# Nanobody edits against a Micrococcales DUF6457 domain-containing protein

Target sequence: MAKPPVTLQPEWTTTLRPWLERIAAQLEVDGVDLDVDRVHLMTGVVAEGVQRSMAPISAFLVGAAVARGASLEEACAAVEAISAPAETVPSAAP

Starting nanobody: QVQLQESGGGLVQAGGSLRLSCAASGTDFELKPQGWYRQAPGKEREFVAAISGDDDTYYADSVKGRFTISRDNAKNTVYLQMNSLKPEDTAVYYCAVAVISPSGKFSDTYWGQGTQVTVSS

Predicted structure:
Amino acid sequence: MAKPPVTLQPEWTTTLRPWLERIAAQLEVDGVDLDVDRVHLMTGVVAEGVQRSMAPISAFLVGAAVARGASLEEACAAVEAISAPAETVPSAAP
Amino acid sequence: QVQLQESGGGLVQAGGSLRLSCAASGTDFELKPQGWYRQAPGKEREFVAAISGDDDTYYADSVKGRFTISRDNAKNTVYLQMNSLKPEDTAVYYCAVAVISPSGKFSDTYWGQGTQVTVSS
Repeated sequence: MAKPPVTLQPEWTTTLRPWLERIAAQLEVDGVDLDVDRVHLMTGVVAEGVQRSMAPISAFLVGAAVARGASLEEACAAVEAISAPAETVPSAAP
Repeated sequence: QVQLQESGGGLVQAGGSLRLSCAASGTDFELKPQGWYRQAPGKEREFVAAISGDDDTYYADSVKGRFTISRDNAKNTVYLQMNSLKPEDTAVYYCAVAVISPSGKFSDTYWGQGTQVTVSS
């Protein structure tokens, strides 16, 4: 059963955002605006198109790209573009 | 500054329909999650419907099949079409949007002031 976007869930303001704020403070992460719903959309594409176990890894790479100056939207879109479920495509003969 | 204004509420007979609107300023709804919540007197605010940044839709079980959320990005407006209304749908309906706050690192949820929907039996 799909849940609504996390930022519209009751727990966002009472529990989840404060928890994320504590992580960000502990790690001294600044200058990063994090649209968690956008990241969740991207990791969903990875989970379906590649493998669920790679969703956290893709998020880490997006974070690295953002830290180097990419916009979150650009980084997520780039990952999605290479991660969408593959159509049946004949492989090249060896 | 994000501001949300609901409209379209009112008094309606059971079985009737209403369409709520939520106009936004200070942000675009495009690519942003937006939702509708409601609060009846003496009850906690409860989830009604949401639309994700990529237009996936979500509904509480109590409204599924009767309510439809949609948006018009050109008008920066999100709608809740409410059909087959029941007295139990009587509540103040609140629009919400989640966007990165000007002063924060993470999304804040912004709420409208609410619009009253009253369904008489």

The site spans the target's proline-rich N-terminus, a helical face from Trp12 to Ala24, and an acidic loop leading into Asp37 and Leu41. The nanobody's CDR3 lies against the helical face and loop, while CDR1, CDR2 and framework residues meet the N-terminus, Asp37 and Leu41.

All structures and binding effects here are predicted by computation, not measured in a laboratory. Numbering is sequential along each chain and follows no antibody scheme. Each variant is built on the current lead, initially the starting nanobody, and compared with it.

## P33S/D54N

P33S/D54N is predicted to bind better and becomes the current lead. In CDR1, Ser33 keeps the proline's contacts with target Pro5 and Leu8 and turns a simple touch on Asp37 into a hydrogen bond. In CDR2, Asn54 rests on target Leu41 as the aspartate did, without the charge. Either edit could be responsible.

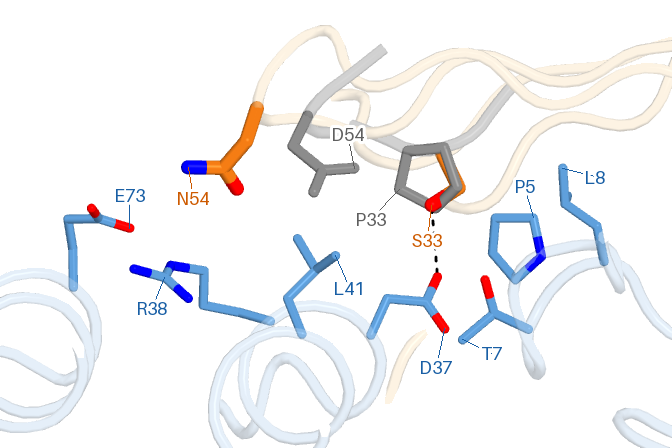
P33S/D54N near target Pro5, Leu8, Asp37 and Leu41, with old side chains gray, new ones orange and target residues blue. The close-ups each come from a single predicted structure, whose polar contacts are dashed; the description keeps to bonds found in a majority of the models.

## D56N/F106N

With D56N/F106N, predicted affinity is about unchanged, and the lead stays. Binder Asn56 sits more firmly on target Leu41. In CDR3, Asn106 trades the phenylalanine's broad contact with target Trp12, Arg17, Leu20, Glu21, Ala24 and Leu34 for a backbone hydrogen bond to Arg17. Losing so much packing looks costly, and the contacts do not settle why the pair breaks even.

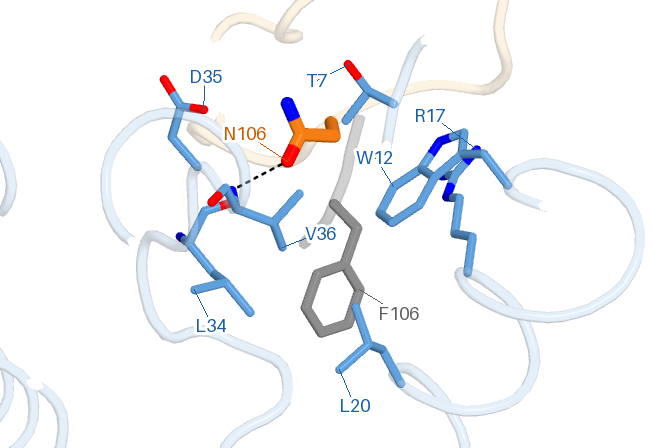
F106N beside target Trp12, Arg17, Leu20 and Leu34.

## N54R

N54R scores level with the current lead and is set aside. The arginine keeps contact with target Leu41 and forms a salt bridge with Glu80, but also lies against the positively charged Arg38. Attraction and repulsion may cancel.

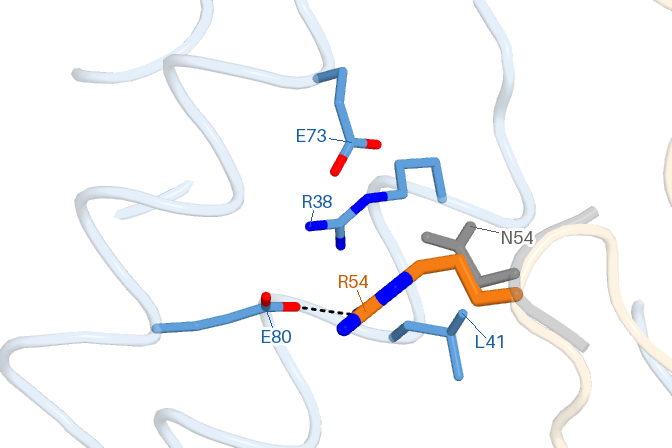
N54R among target Arg38, Leu41, Glu73 and Glu80.

## S52G/A98D/D108N/T109D

S52G/A98D/D108N/T109D is predicted to bind far worse and is dropped. The complex cannot be modelled reliably, so its new contacts are unknown. The edits remove binder Asp108's capacity for a salt bridge with target Arg17, replace Thr109, which bonds to the Thr7 backbone, and put a charge at position 98, near Leu8. The loss cannot be assigned to any one edit.

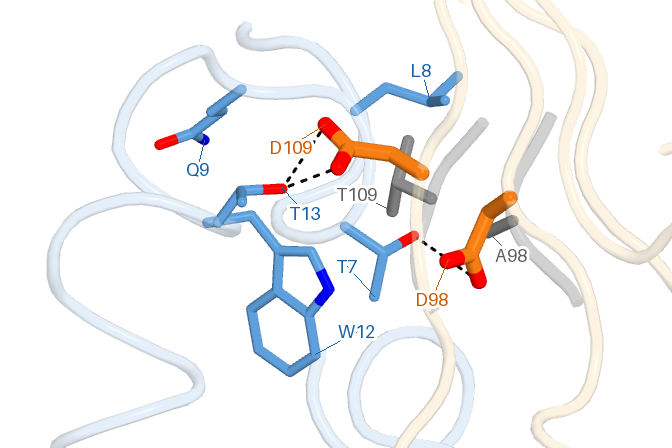
T109D and A98D near target Thr7, Leu8 and Trp12.

## S52I

S52I raises predicted affinity and is carried forward. The CDR2 serine makes no lasting contact, whereas isoleucine reaches target Pro5, Asp37 and Leu41. The branched hydrocarbon probably fills vacant space between the proline and leucine, outweighing the loss of binder Lys32's salt bridge with target Asp35.

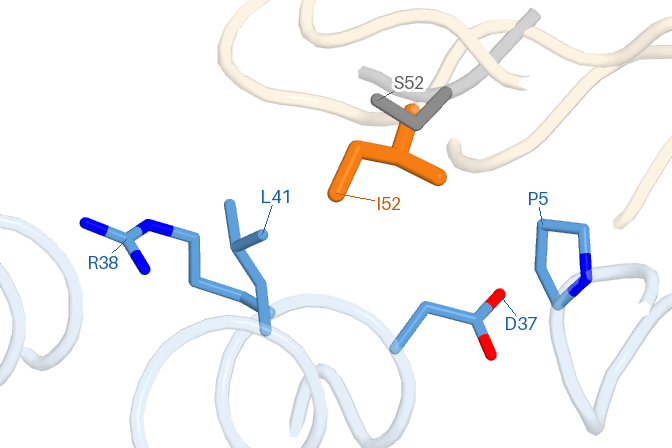
S52I with target Pro5, Asp37, Arg38 and Leu41.

## G53S

Predicted binding is stronger with G53S, which joins the lead. Glycine has no side chain to offer the target, while the serine hydroxyl hydrogen-bonds to target Asp35. Supplying this carboxylate with a donor, at little cost in bulk, is the likely source of the gain.

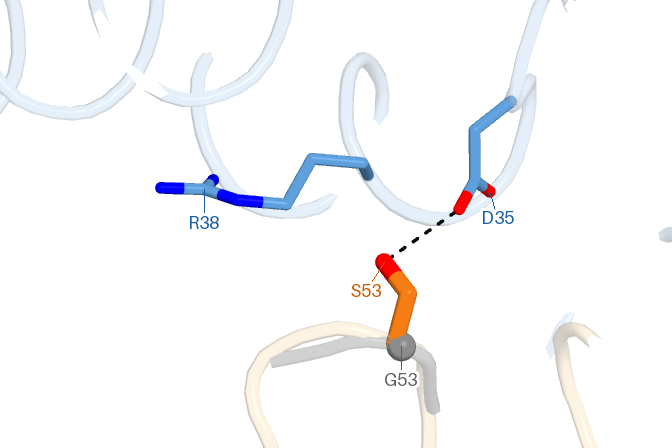
G53S beside target Asp35 and Arg38.

## N54S

N54S makes no real difference to predicted affinity, so the lead keeps Asn54. The asparagine leans on target Arg38, and the shorter serine only grazes Arg38, Leu41 and Glu73. That packing apparently contributes little.

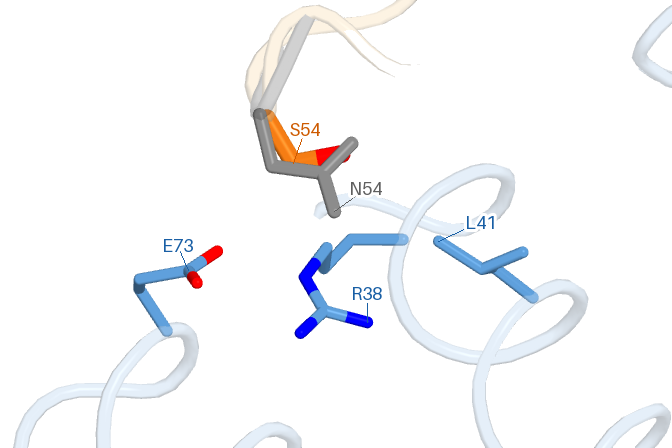
N54S near target Arg38, Leu41 and Glu73.

## Y58E/I100R

Y58E/I100R scores about the same as the current lead and is not kept. In CDR2, Glu58 gives up the tyrosine's contact with target Pro5 and just brushes Lys3. In CDR3, Arg100 keeps the isoleucine's contact with target Asp33 and adds a salt bridge to it. A gain may offset a loss, or both edits may matter little.

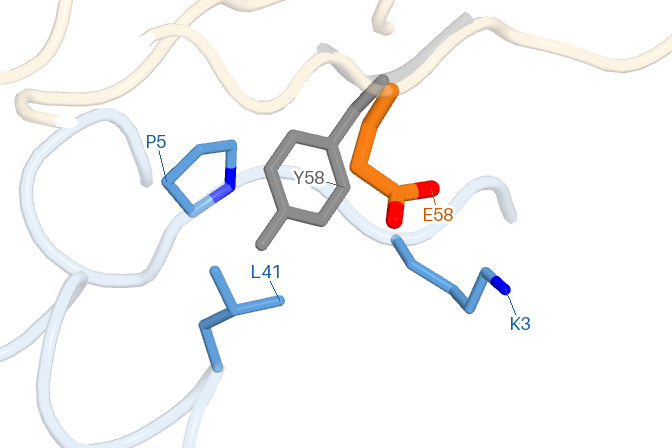
Y58E near target Lys3, Pro5 and Leu41.

## N54D

N54D is predicted to destabilize the complex, and Asn54 stays. Both side chains touch target Arg38, but the aspartate forms no salt bridge with it. Since asparagine, serine and arginine are all tolerated, negative charge is the likely problem, perhaps because target Glu73 is nearby. This also suggests that D54N contributes to the earlier gain.

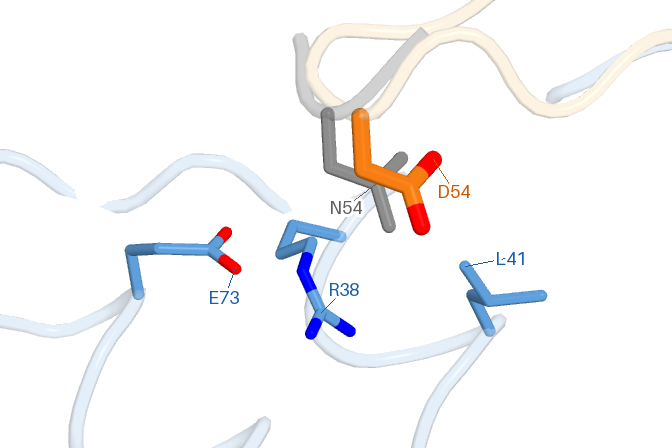
N54D with target Arg38, Leu41 and Glu73.

## I100Y

I100Y leaves predicted binding essentially as it was and is not adopted. Tyrosine lies against target Asp33 just as isoleucine does. The larger ring finds no additional partner along this acidic loop.

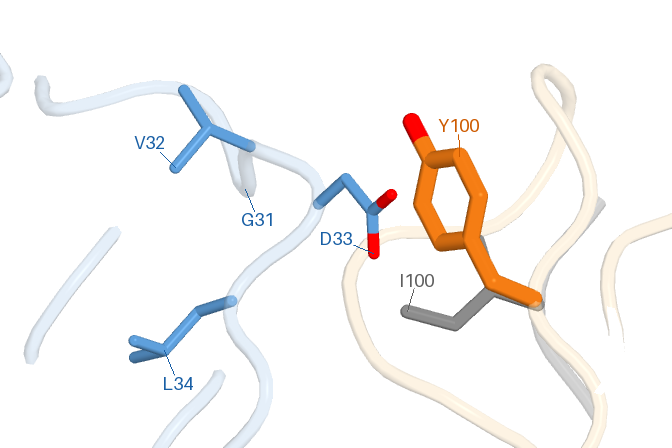
I100Y along target Gly31, Val32, Asp33 and Leu34.

## T109Y

Predicted affinity falls with T109Y, so the lead is unchanged. The CDR3 threonine hydrogen-bonds to the backbone of target Thr7. Tyrosine instead bonds to the Leu8 backbone and rests against that residue. The new contacts seem a poor exchange for the short hydroxyl's original bond.

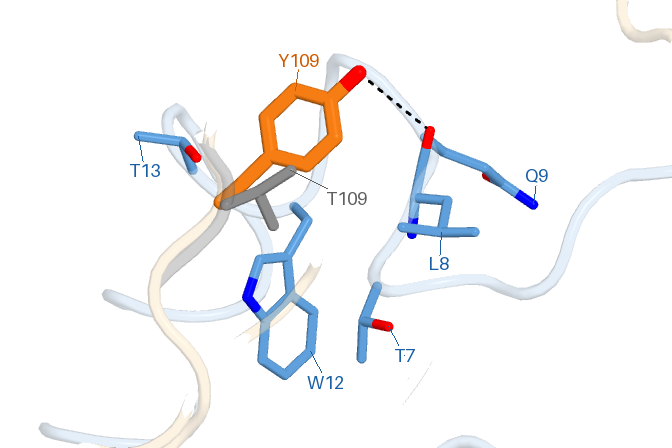
T109Y beside target Thr7, Leu8, Gln9 and Trp12.

## S107P/D108I

S107P/D108I is predicted to stabilize the complex and becomes the current lead. Binder Pro107 preserves the backbone hydrogen bond to target Trp12 and adds ring contact with Thr7 and Trp12. Ile108 replaces a salt bridge to target Arg17 with nonpolar contact, and binder Lys105 regains a backbone hydrogen bond with target Leu34.

Proline may stiffen CDR3 in a suitable shape, although the two edits are not separated. The salt bridge is evidently dispensable in this pairing.

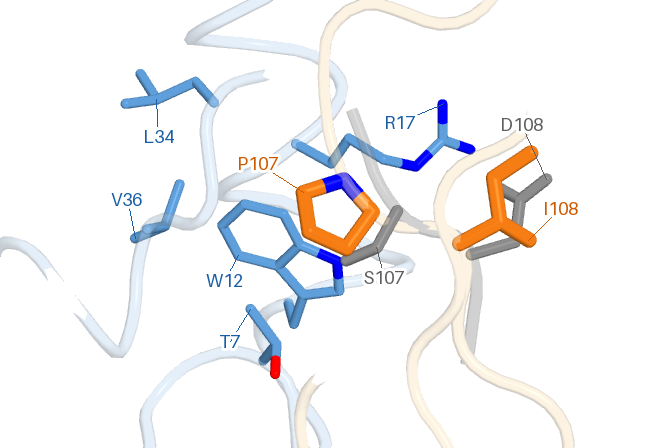
S107P/D108I against target Thr7, Trp12 and Arg17.

## Q34A/D56T/I100K/K105L

Q34A/D56T/I100K/K105L is predicted to bind better, and all four edits are carried forward. Binder Ala34 remains at the fringe of target Leu8, Thr56 stays on Leu41, and Lys100 stays on Asp33. Leu105 shifts that position's contact from target Ala24 to Asp30 and Val32, keeping the backbone bond with Leu34. Binder Lys32 also recovers a salt bridge with target Asp33.

Nonpolar contact with the valine and one less negative charge facing an acidic target are both plausible contributors, but neither is isolated.

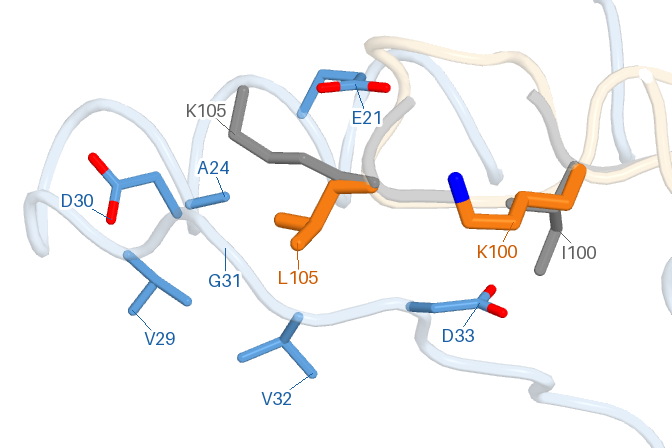
K105L and I100K near target Ala24, Asp30, Val32 and Asp33.

## S33L

S33L weakens predicted binding and is discarded. Leucine touches target Pro5, Leu8 and Asp37 but cannot make the serine's hydrogen bond to Asp37, and binder Ile52 loses contact with target Pro5. As with the starting proline, a hydrocarbon here offers the carboxylate no donor, which suggests that the hydroxyl matters more than extra bulk.

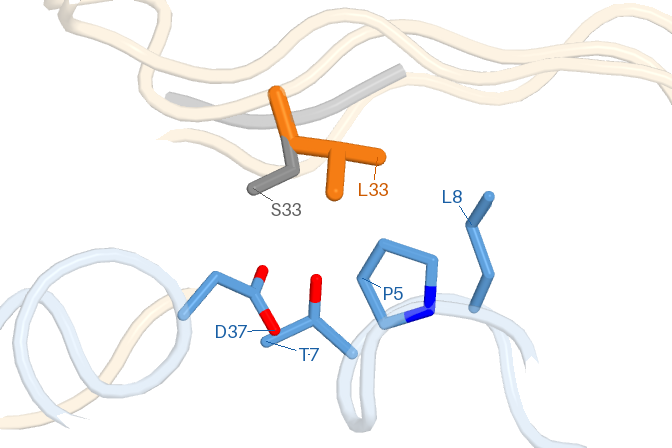
S33L among target Pro5, Leu8 and Asp37.

## G35Y/I52Y

With G35Y/I52Y, predicted affinity falls sharply, and the lead stands. Binder Tyr35 goes well beyond the glycine's faint touch, meeting target Pro5 and Leu8 and hydrogen-bonding to Asp37. Tyr52 keeps target Asp37 and Leu41 but loses Pro5.

Meanwhile, the hydrogen bonds from binder Ser33 to target Asp37 and from framework Tyr37 to the target Leu8 backbone disappear. Together the rings probably overcrowd this region and displace established contacts.

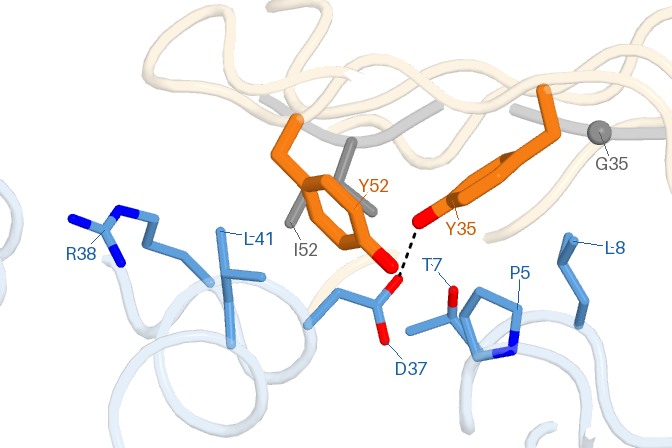
I52Y and G35Y around target Pro5, Leu8, Asp37 and Leu41.

## K32S

K32S is predicted to bind about equally well and is not retained. The CDR1 serine loses the lysine's salt bridge with target Asp33 and only skims Asp35. Binder Glu30 no longer sits close to the like-charged target Asp33, and CDR3 exchanges some contacts, which may compensate.

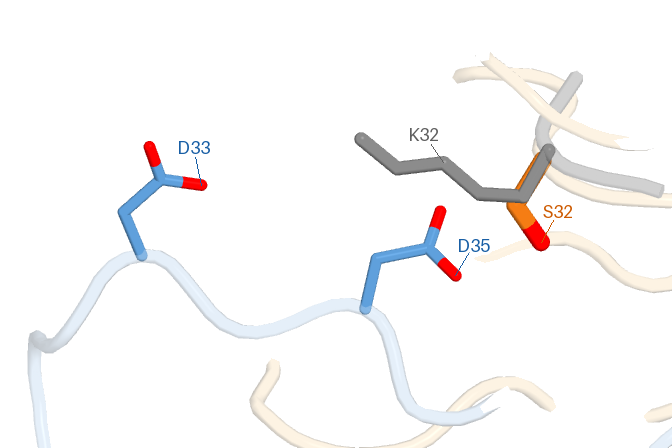
K32S beside target Asp33 and Asp35.

## T109W

T109W is predicted to bind worse, so Thr109 remains. Tryptophan spreads across target Leu8, Gln9 and Pro10 but forfeits the hydrogen bond to the Thr7 backbone. Tyrosine loses the same bond, so the two variants suggest that it is worth more than a larger contact surface.

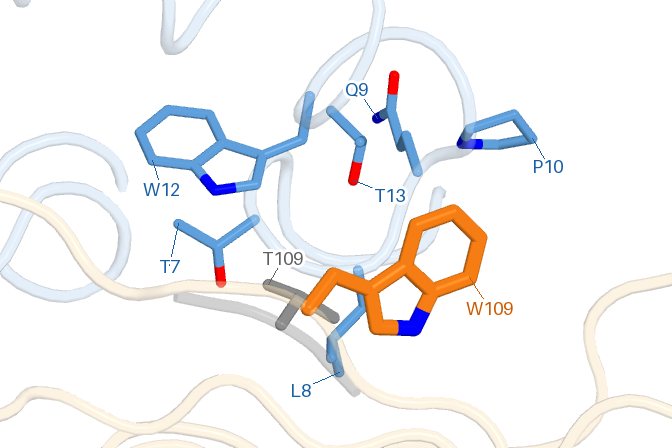
T109W with target Thr7, Leu8, Gln9 and Pro10.

## The combined edits

The best design carries P33S/Q34A/S52I/G53S/D54N/D56T/I100K/K105L/S107P/D108I. It is predicted to bind far better than the starting nanobody, and its interface is modelled with confidence.

Final nanobody: QVQLQESGGGLVQAGGSLRLSCAASGTDFELKSAGWYRQAPGKEREFVAAIISNDTTYYADSVKGRFTISRDNAKNTVYLQMNSLKPEDTAVYYCAVAVKSPSGLFPITYWGQGTQVTVSS

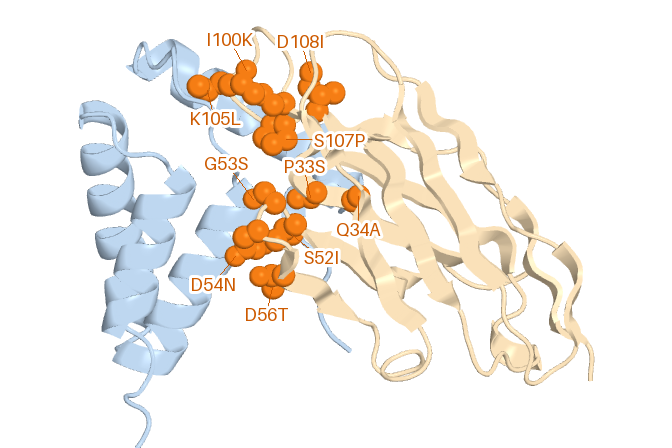
The final complex, with the target pale blue, the binder pale orange and side chains that differ from the start shown as orange spheres.

## What this target wants from a binder

The predictions favor small hydroxyl side chains with specific partners: binder Ser33 for target Asp37, Ser53 for Asp35, and Thr109 for the Thr7 backbone. They also favor a medium-sized hydrophobic residue at binder position 52, between target Pro5 and Leu41, with framework Tyr37 still bonded to the target Leu8 backbone.

In CDR3, the favored arrangement has nonpolar residues from Leu105 to Ile108, with backbone bonds to target Leu34 and Trp12. Support for these side chains comes from grouped edits, and Phe106, despite its broad contact, is not shown to be essential. Binder positions 32 and 100 appear permissive, and variants that add salt bridges at 54 or 100 bring no net predicted gain.

The predictions argue against aspartate at binder position 54, leucine at 33, large aromatics at 109, and tyrosines at 35 and 52 together. Added bulk is disfavored where it displaces a well-placed side-chain hydrogen bond.